Biochemist: The target is a predicted acetyltransferase from Bacillota: MELRKINLQDVEAQWEYTTNLPEDENGLTNSYHGVSFDEYKEKVLPKQISHENPVDMPDWFVPETYYYLWDEDKLIGEFRIRHHLTDALREGAGHIGYSISKEYRGKGYGTEGLRLTLLKAKEIVPEDEIYLRVNKNNIASQKVMLNNGAYKVGEDDEHLFMRILKR

The starting binder is a nanobody, with both chains numbered sequentially: EVQLLESGGGEVQPGGSLRLSCAASGFTLSRYVMHWYRQAPGKQREWVSTIWGAGITYYAESVKGRFTISRDNAKNTLYLQMSSLRAEDTAVYYCARRLDWNYDIDVWGQGTLVTVKP

Structure prediction before any mutation:
């Protein structure tokens, strides 16, 4: 398994992942559910790539990099790293968000994908810890985080707030 | 059904004030990141202001000190208080919703027109 940065070579596979990911699942949204291949290739993909080196973006916009988890020729999931925190992200979504295709869930891909993502994030982010958030009802994702050494630091009505030491 | 409905636009003289409202239905406004955007004639839609679920706010440099974003959780309504209005503030103003981990807007309002006379 490998993390492969979002790119212009894997357009069809990246599109198939994006267009089929549910519009709303476990508190995660996908604004591009059902997006056509042409719109994805011409607008969505370039926009997502540009998030790594943004130009003229609002103060709340933090640079982010999209990675896809591949197992041989299968695109399994998407992992995003925000390059640093604002006060809002520190109290909210944190550094890393991810999704796994429904057919590949419950097979250890989330745990391995987060492990690989943490290796990249620990070199990218300046903070001393990796900040994560997960819905209280998303037990699978909680286990993925715990299996990667996360510990709980707080909660609100809907979420757990987790940290992973950089070590 | 999730909807955003802006109101409060109109004509105003330079230096005047307006308050825009955005009534949210079908979701709890304070659980989302809420934005104001605007689109002047012939231009692309541009970001104006943001309020996060915890109440942290951000402003575009062009409106900082003149505009104030706020919300009333009891009325499930987002506001933009605009003062010291200038001709360059003339635009259709939109409210927008997203989750904080996802930068893409998932719901747009219909917009409300603000015209600041030359």
């Amino acid at each position: 398994m490998e993390l492969r940065k979002i790119n212009l070579q894997d357009v069809e596979a990246q599109w198939e992942y994006t267009t089929n990911l549910p519009e709303d699942e476990n508190g995660l949204t996908n604004s591009y559910h059902g997006v056509s291949f042409d719109e994805y290739k011409e607008k969505v993909l370039p926009k997502q790539i540009s998030h790594e080196n943004p130009v003229d973006m609002p103060d709340w916009f933090v640079p982010e990099t999209y990675y896809y988890l591949w197992d041989e020729d299968k695109l399994i999931g998407e992992f995003r790293i925000r390059h640093h925190l604002t006060d809002a992200l520190r109290e909210g979504a944190g550094h890393i968000g991810y999704s796994i295709s429904k057919e590949y869930r419950g097979k250890g891909y989330g745990t391995e994908g987060l492990r690989l993502t943490l290796l990249k994030a620990k070199e990218i982010v300046p903070e001393d810890e990796i900040y994560l958030r997960v819905n209280k009802n998303n037990i699978a994702s909680q286990k993925v985080m715990l299996n990667n050494g996360a510990y709980k630091v707080g909660e609100d009505d809907e979420h757990l707030f987790m940290r992973i030491l950089k070590r | 059904e999730v909807q955003l409905l802006e109101s409060g636009g109109g004509e105003v003289q330079p230096g005047g004030s307006l308050r825009l409202s955005c009534a949210a239905s079908g979701f709890t406004l304070s659980r989302y990141v809420m934005h104001w955007y605007r689109q002047a004639p012939g231009k692309q839609r541009e970001w104006v202001s943001t309020i996060w679920g915890a109440g942290i706010t951000y402003y575009a440099e062009s409106v900082k000190g003149r505009f104030t974003i706020s919300r009333d959780n009891a009325k499930n309504t987002l506001y933009l208080q605009m003062s010291s209005l200038r001709a360059e503030d003339t635009a259709v103003y939109y409210c927008a919703r997203r989750l904080d981990w996802n930068y893409d807007i998932d719901v747009w309002g219909q917009g409300t027109l603000v015209t600041v006379k030359p």

All structures and binding outcomes here are computational predictions, and none has been measured.

What does R31G do in the binder's CDR1?

Structural biologist: R31 forms a salt bridge with target E158. Removing it is predicted to be neutral, so the starting sequence remains our template, the best design so far. Glycine makes no lasting contact, which suggests the bridge is dispensable.

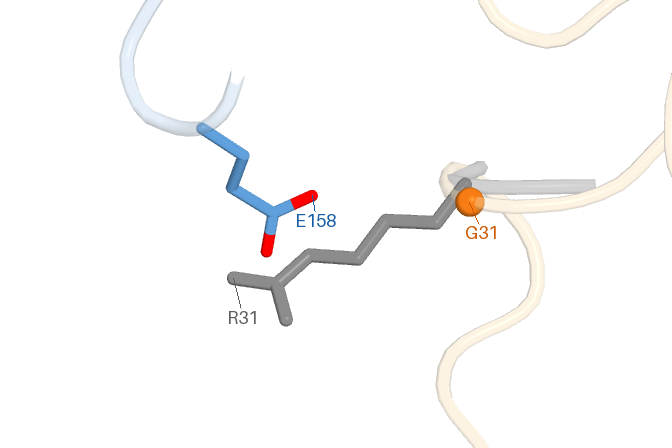
R31G beside target E158, with the old side chain gray, the new one orange and the target blue. The close-ups each come from a single predicted structure, whose polar contacts are dashed; the description keeps to bonds found in a majority of the models.

Biochemist: And I105Y, in CDR3?

Structural biologist: I105 only grazes target S31. Predicted affinity falls with tyrosine, which merely brushes target S31 and W60. Those contacts don't explain the loss.

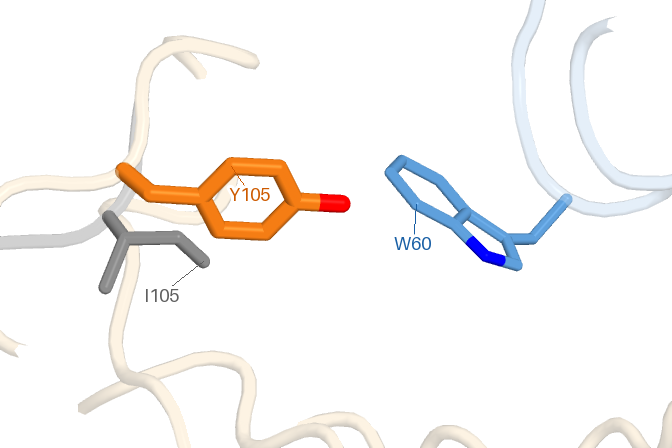
I105Y near target W60.

Biochemist: What about R98Q, in the same loop?

Structural biologist: R98 rests against target W60. The mutation is predicted to be neutral and isn't kept. Glutamine also lies against that ring, so the positive charge seems unnecessary.

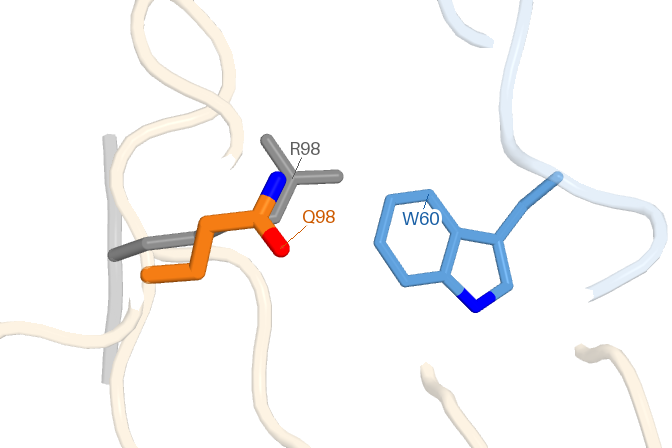
R98Q beside target W60.

Biochemist: How does I105L fare?

Structural biologist: It swaps the isoleucine skimming target S31 for its isomer. Predicted affinity holds steady, and the template stays. Leucine finds no stable partner, but there is little contact to lose.

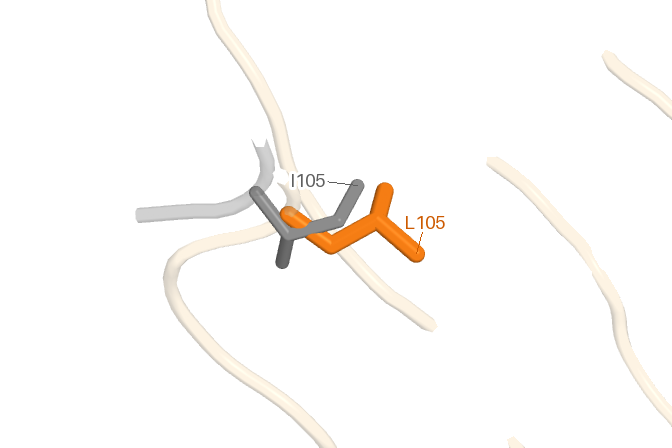
I105L, with no target residue close enough to draw.

Biochemist: What happens with N102W?

Structural biologist: N102, in CDR3, hydrogen-bonds to the side chain and backbone of target T29. This design is expected to be a far weaker binder, and it has no reliable docked structure. Losing those bonds, accommodating a bulky indole, or both may be responsible.

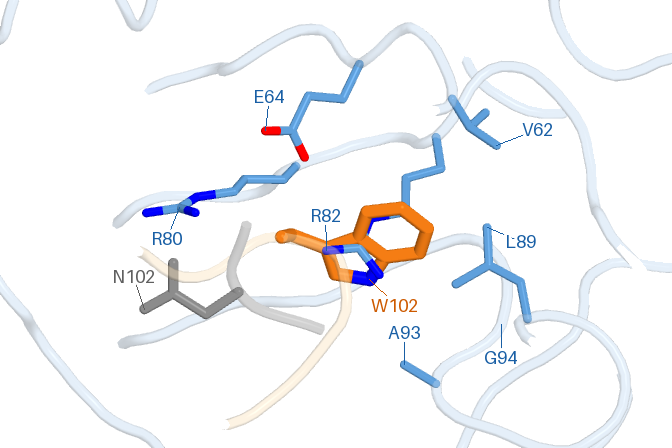
N102W laid onto the template's pose, near target residues including E64, R80 and R82.

Biochemist: And nearby, D100I?

Structural biologist: D100 forms a salt bridge with target R133, hydrogen-bonds to the backbone of target A93, and bonds through its own backbone to target R82. Isoleucine is predicted to be strongly deleterious, leaving the binding mode uncertain. A hydrocarbon probably cannot stand in for a carboxylate among these polar partners.

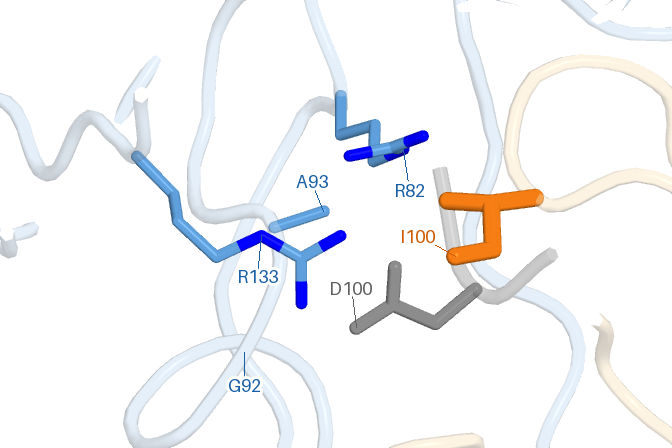
D100I among target R82, G92, A93 and R133.

Biochemist: What does T50S/A54L/D100Y give?

Structural biologist: In CDR2, T50 touches and hydrogen-bonds to target W60, while A54 grazes target E91. D100 pairs with target R133. Predicted affinity falls sharply, and no dependable pose emerges. Losing the aspartate could suffice, judging by D100I, but the mutations aren't separated.

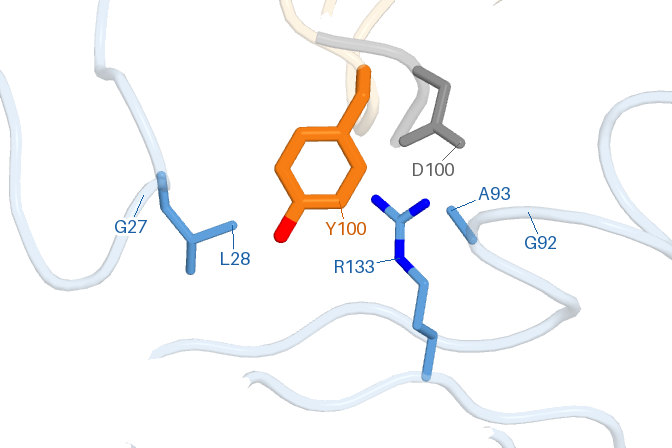
D100Y near target L28, A93 and R133.

Biochemist: How about W52V, in CDR2?

Structural biologist: W52 nestles against target W60, A88 and L89. Valine is expected to make a much weaker binder, one that can't be placed with confidence. It is hydrophobic but probably too short to cover that patch.

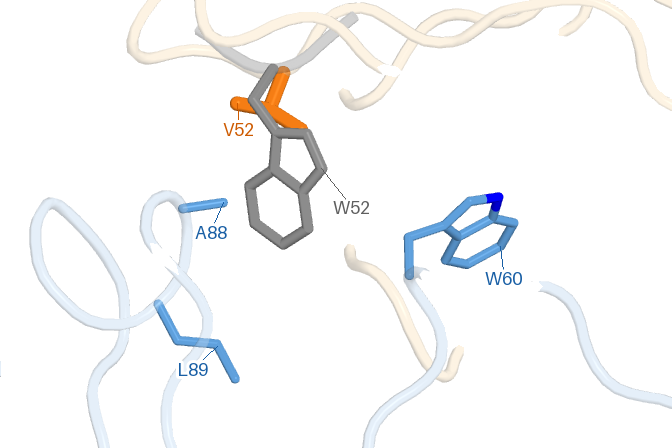
W52V facing target W60, A88 and L89.

Biochemist: And Y59E/D100F/Y103R?

Structural biologist: Y59 has no persistent contact, and D100 bridges to target R133. Y103 lies against target W60, F61, V62, E64 and R82, hydrogen-bonding to the V62 backbone. The combination is predicted to be highly deleterious, with no trustworthy contacts to inspect. The missing aspartate is again a suspect, though either added charge could contribute.

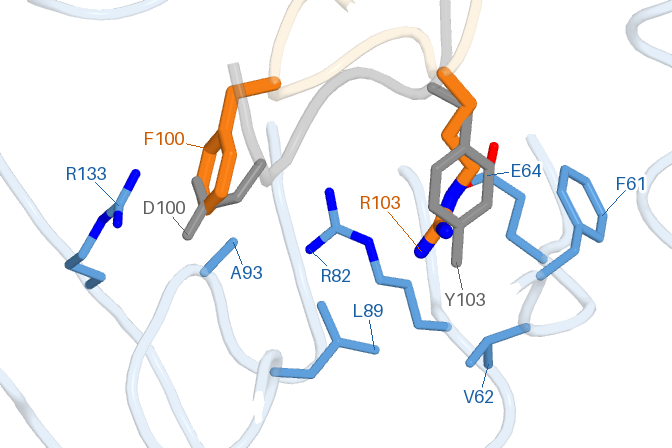
Y103R and D100F near target F61, E64, R82 and R133.

Biochemist: What comes of H35Q/R98W/Y103Q?

Structural biologist: All three original residues touch target W60, and Y103 also bonds to the backbone of target V62. Together the mutations are predicted to be neutral, so the template stands. Q35 and W98 still meet target W60, while Q103 keeps the backbone bond and touches target F61, V62 and E64. Preserving these roles may be enough, although T50's hydrogen bond to target W60 is among the contacts lost.

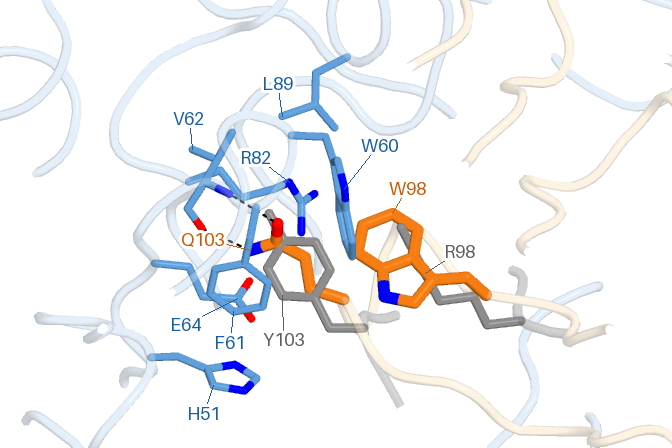
Y103Q and R98W around target W60, F61, V62 and E64.

Biochemist: And A54G/I56N/D100R?

Structural biologist: A54 brushes target E91, I56 sits against target D87 and A88, and D100 pairs with target R133. Predicted affinity drops steeply, and the docking is unresolved. Arginine at 100 could repel the target's arginines, though the CDR2 mutations may share the blame.

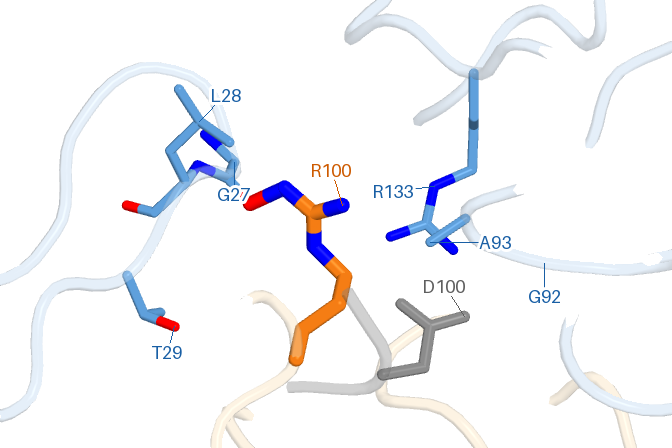
D100R near target L28, T29, A93 and R133.

Biochemist: What about R98S/W101F/N102P?

Structural biologist: R98 contacts target W60, and N102 bonds to target T29. W101 fits against target L28, R80 and G97, with a backbone hydrogen bond to target R82. A far weaker binder is expected, without a credible pose. Proline may distort the loop and smaller side chains may leave gaps, but no single cause is isolated.

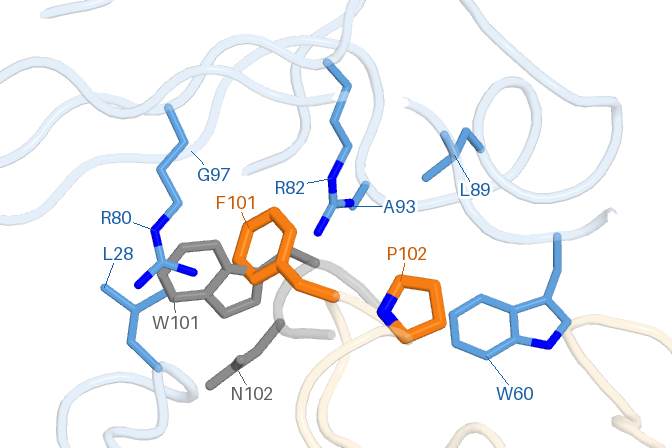
W101F and N102P laid onto the template's pose, near target L28, R80, R82 and G97.

Biochemist: How does L99N/N102F/D106L do?

Structural biologist: L99 leans on target L28 and T29, N102 bonds to that same threonine, and D106 just reaches target T29 and S31. Predicted affinity rises, and this design becomes the template. N99 only skims the leucine's former partners, but F102 settles against target R80, and L106 against target T29 and S31. The new packing may outweigh the lost hydrogen bonds, though this design alone can't apportion credit.

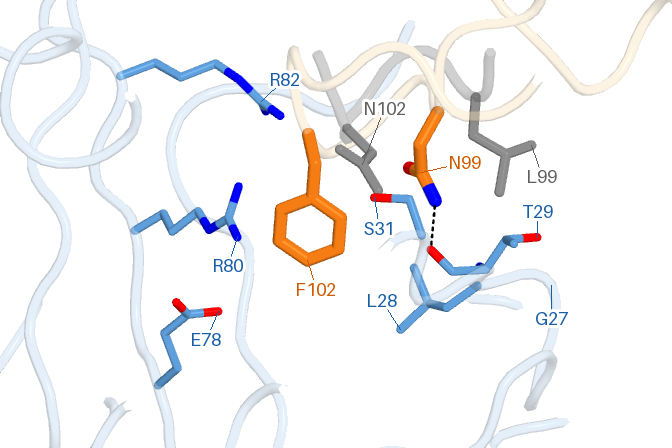
N102F and L99N near target L28, T29, S31 and R80.

Biochemist: What if L106D restores the aspartate?

Structural biologist: That replaces the leucine lying on target T29 and S31. The reversion is predicted to be severely deleterious, and the pose becomes unreliable. L106 therefore matters alongside N99 and F102, even though the starting design accommodates aspartate. Perhaps leucine secures this edge once N102's bonds are gone. The N102W design also has D106, so ring size alone may not explain that result.

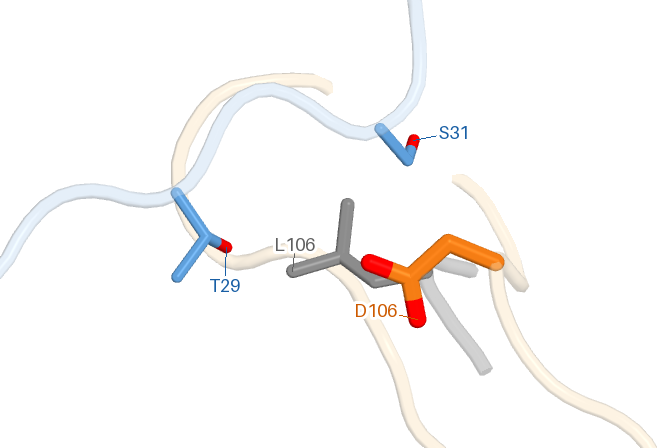
L106D beside target T29 and S31.

Biochemist: What does R98Y do on this template?

Structural biologist: R98 still rests on target W60. Predicted affinity falls, so arginine stays. Tyrosine keeps that contact, but the binder shifts. New hydrogen bonds form elsewhere, while D100 loses its salt bridge to target R133 and W101 its backbone bond to target R82. That rearrangement is a likelier cause than aromatic bulk itself, since tryptophan is tolerated here in an earlier combination.

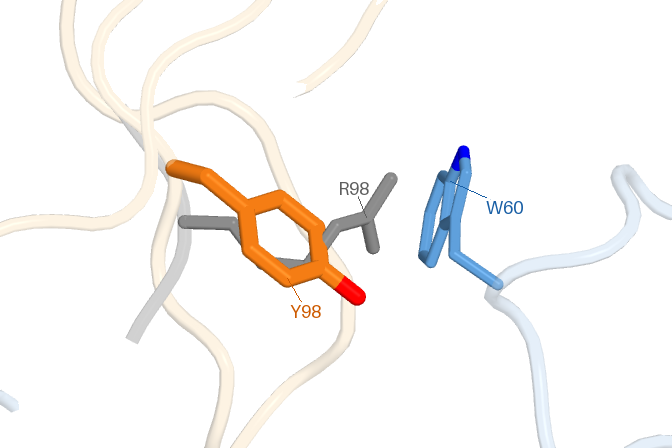
R98Y beside target W60.

Biochemist: And W52D?

Structural biologist: In this template, W52 covers target A88 and L89. Aspartate is expected to weaken binding greatly, and no convincing complex results. A short, charged side chain probably suits this nonpolar surface poorly.

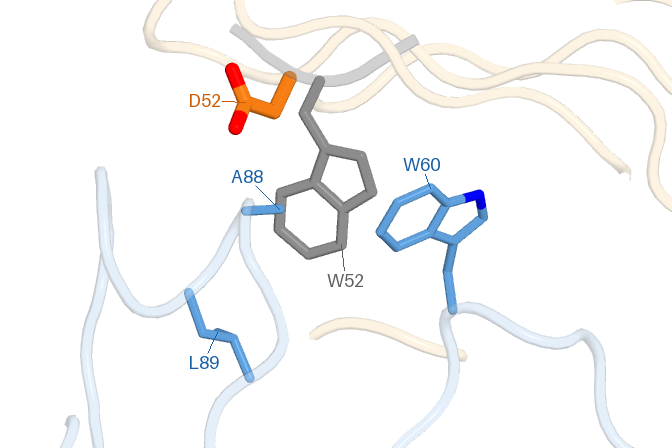
W52D facing target W60, A88 and L89.

Biochemist: And W52F?

Structural biologist: It replaces the same tryptophan over target A88 and L89. The mutation is predicted to be beneficial and joins the template. F52 contacts target W60 and A88. Elsewhere, binder Y32 gains a hydrogen bond to the backbone of target T29, I56 meets target E91, and D104's backbone bonds to target K47, while T50 loses its bond to target W60. The smaller ring may preserve aromatic packing, as valine and aspartate cannot, while letting the loops settle differently.

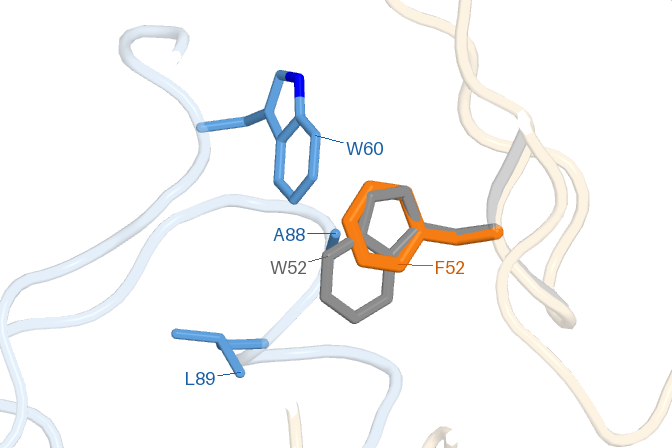
W52F facing target W60, A88 and L89.

Biochemist: Which design is best overall?

Structural biologist: W52F/L99N/N102F/D106L, which is expected to be a far stronger binder than the start and has a confidently predicted interface: EVQLLESGGGEVQPGGSLRLSCAASGFTLSRYVMHWYRQAPGKQREWVSTIFGAGITYYAESVKGRFTISRDNAKNTLYLQMSSLRAEDTAVYYCARRNDWFYDILVWGQGTLVTVKP

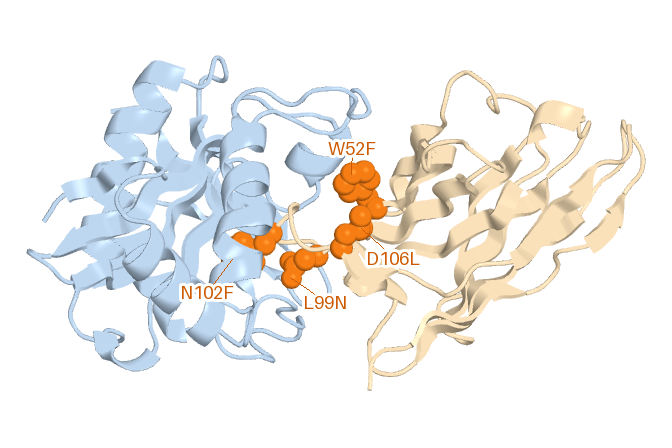
The final complex, with the target pale blue, the binder pale orange and the mutated side chains as orange spheres.

Biochemist: So what does this target want from a binder?

Structural biologist: The predictions favor aspartate at binder position 100, facing target R133, and an aromatic ring at 52, preferably phenylalanine, against target W60 and A88. They also favor F102 against target R80 as part of a set with N99 and L106. Keep that leucine, given its reversion, although it isn't among the final model's steady contacts.

In that model, binder H35, W47, T50, Y58 and R98 also surround target W60. W101 lies against target L28 and R133, and D104 forms a salt bridge with target R80 and hydrogen bonds to target Y32, Q48 and Y66. Most of these roles rest on the structure alone. Binder position 31 tolerates glycine and 98 glutamine, while 35 and 103 accept glutamine in one combination.

The predictions argue against replacing D100 with hydrophobic or positive residues, shrinking 52 to valine or aspartate, placing tyrosine at 98 or 105, and putting an aromatic ring at 102 while 106 remains aspartate.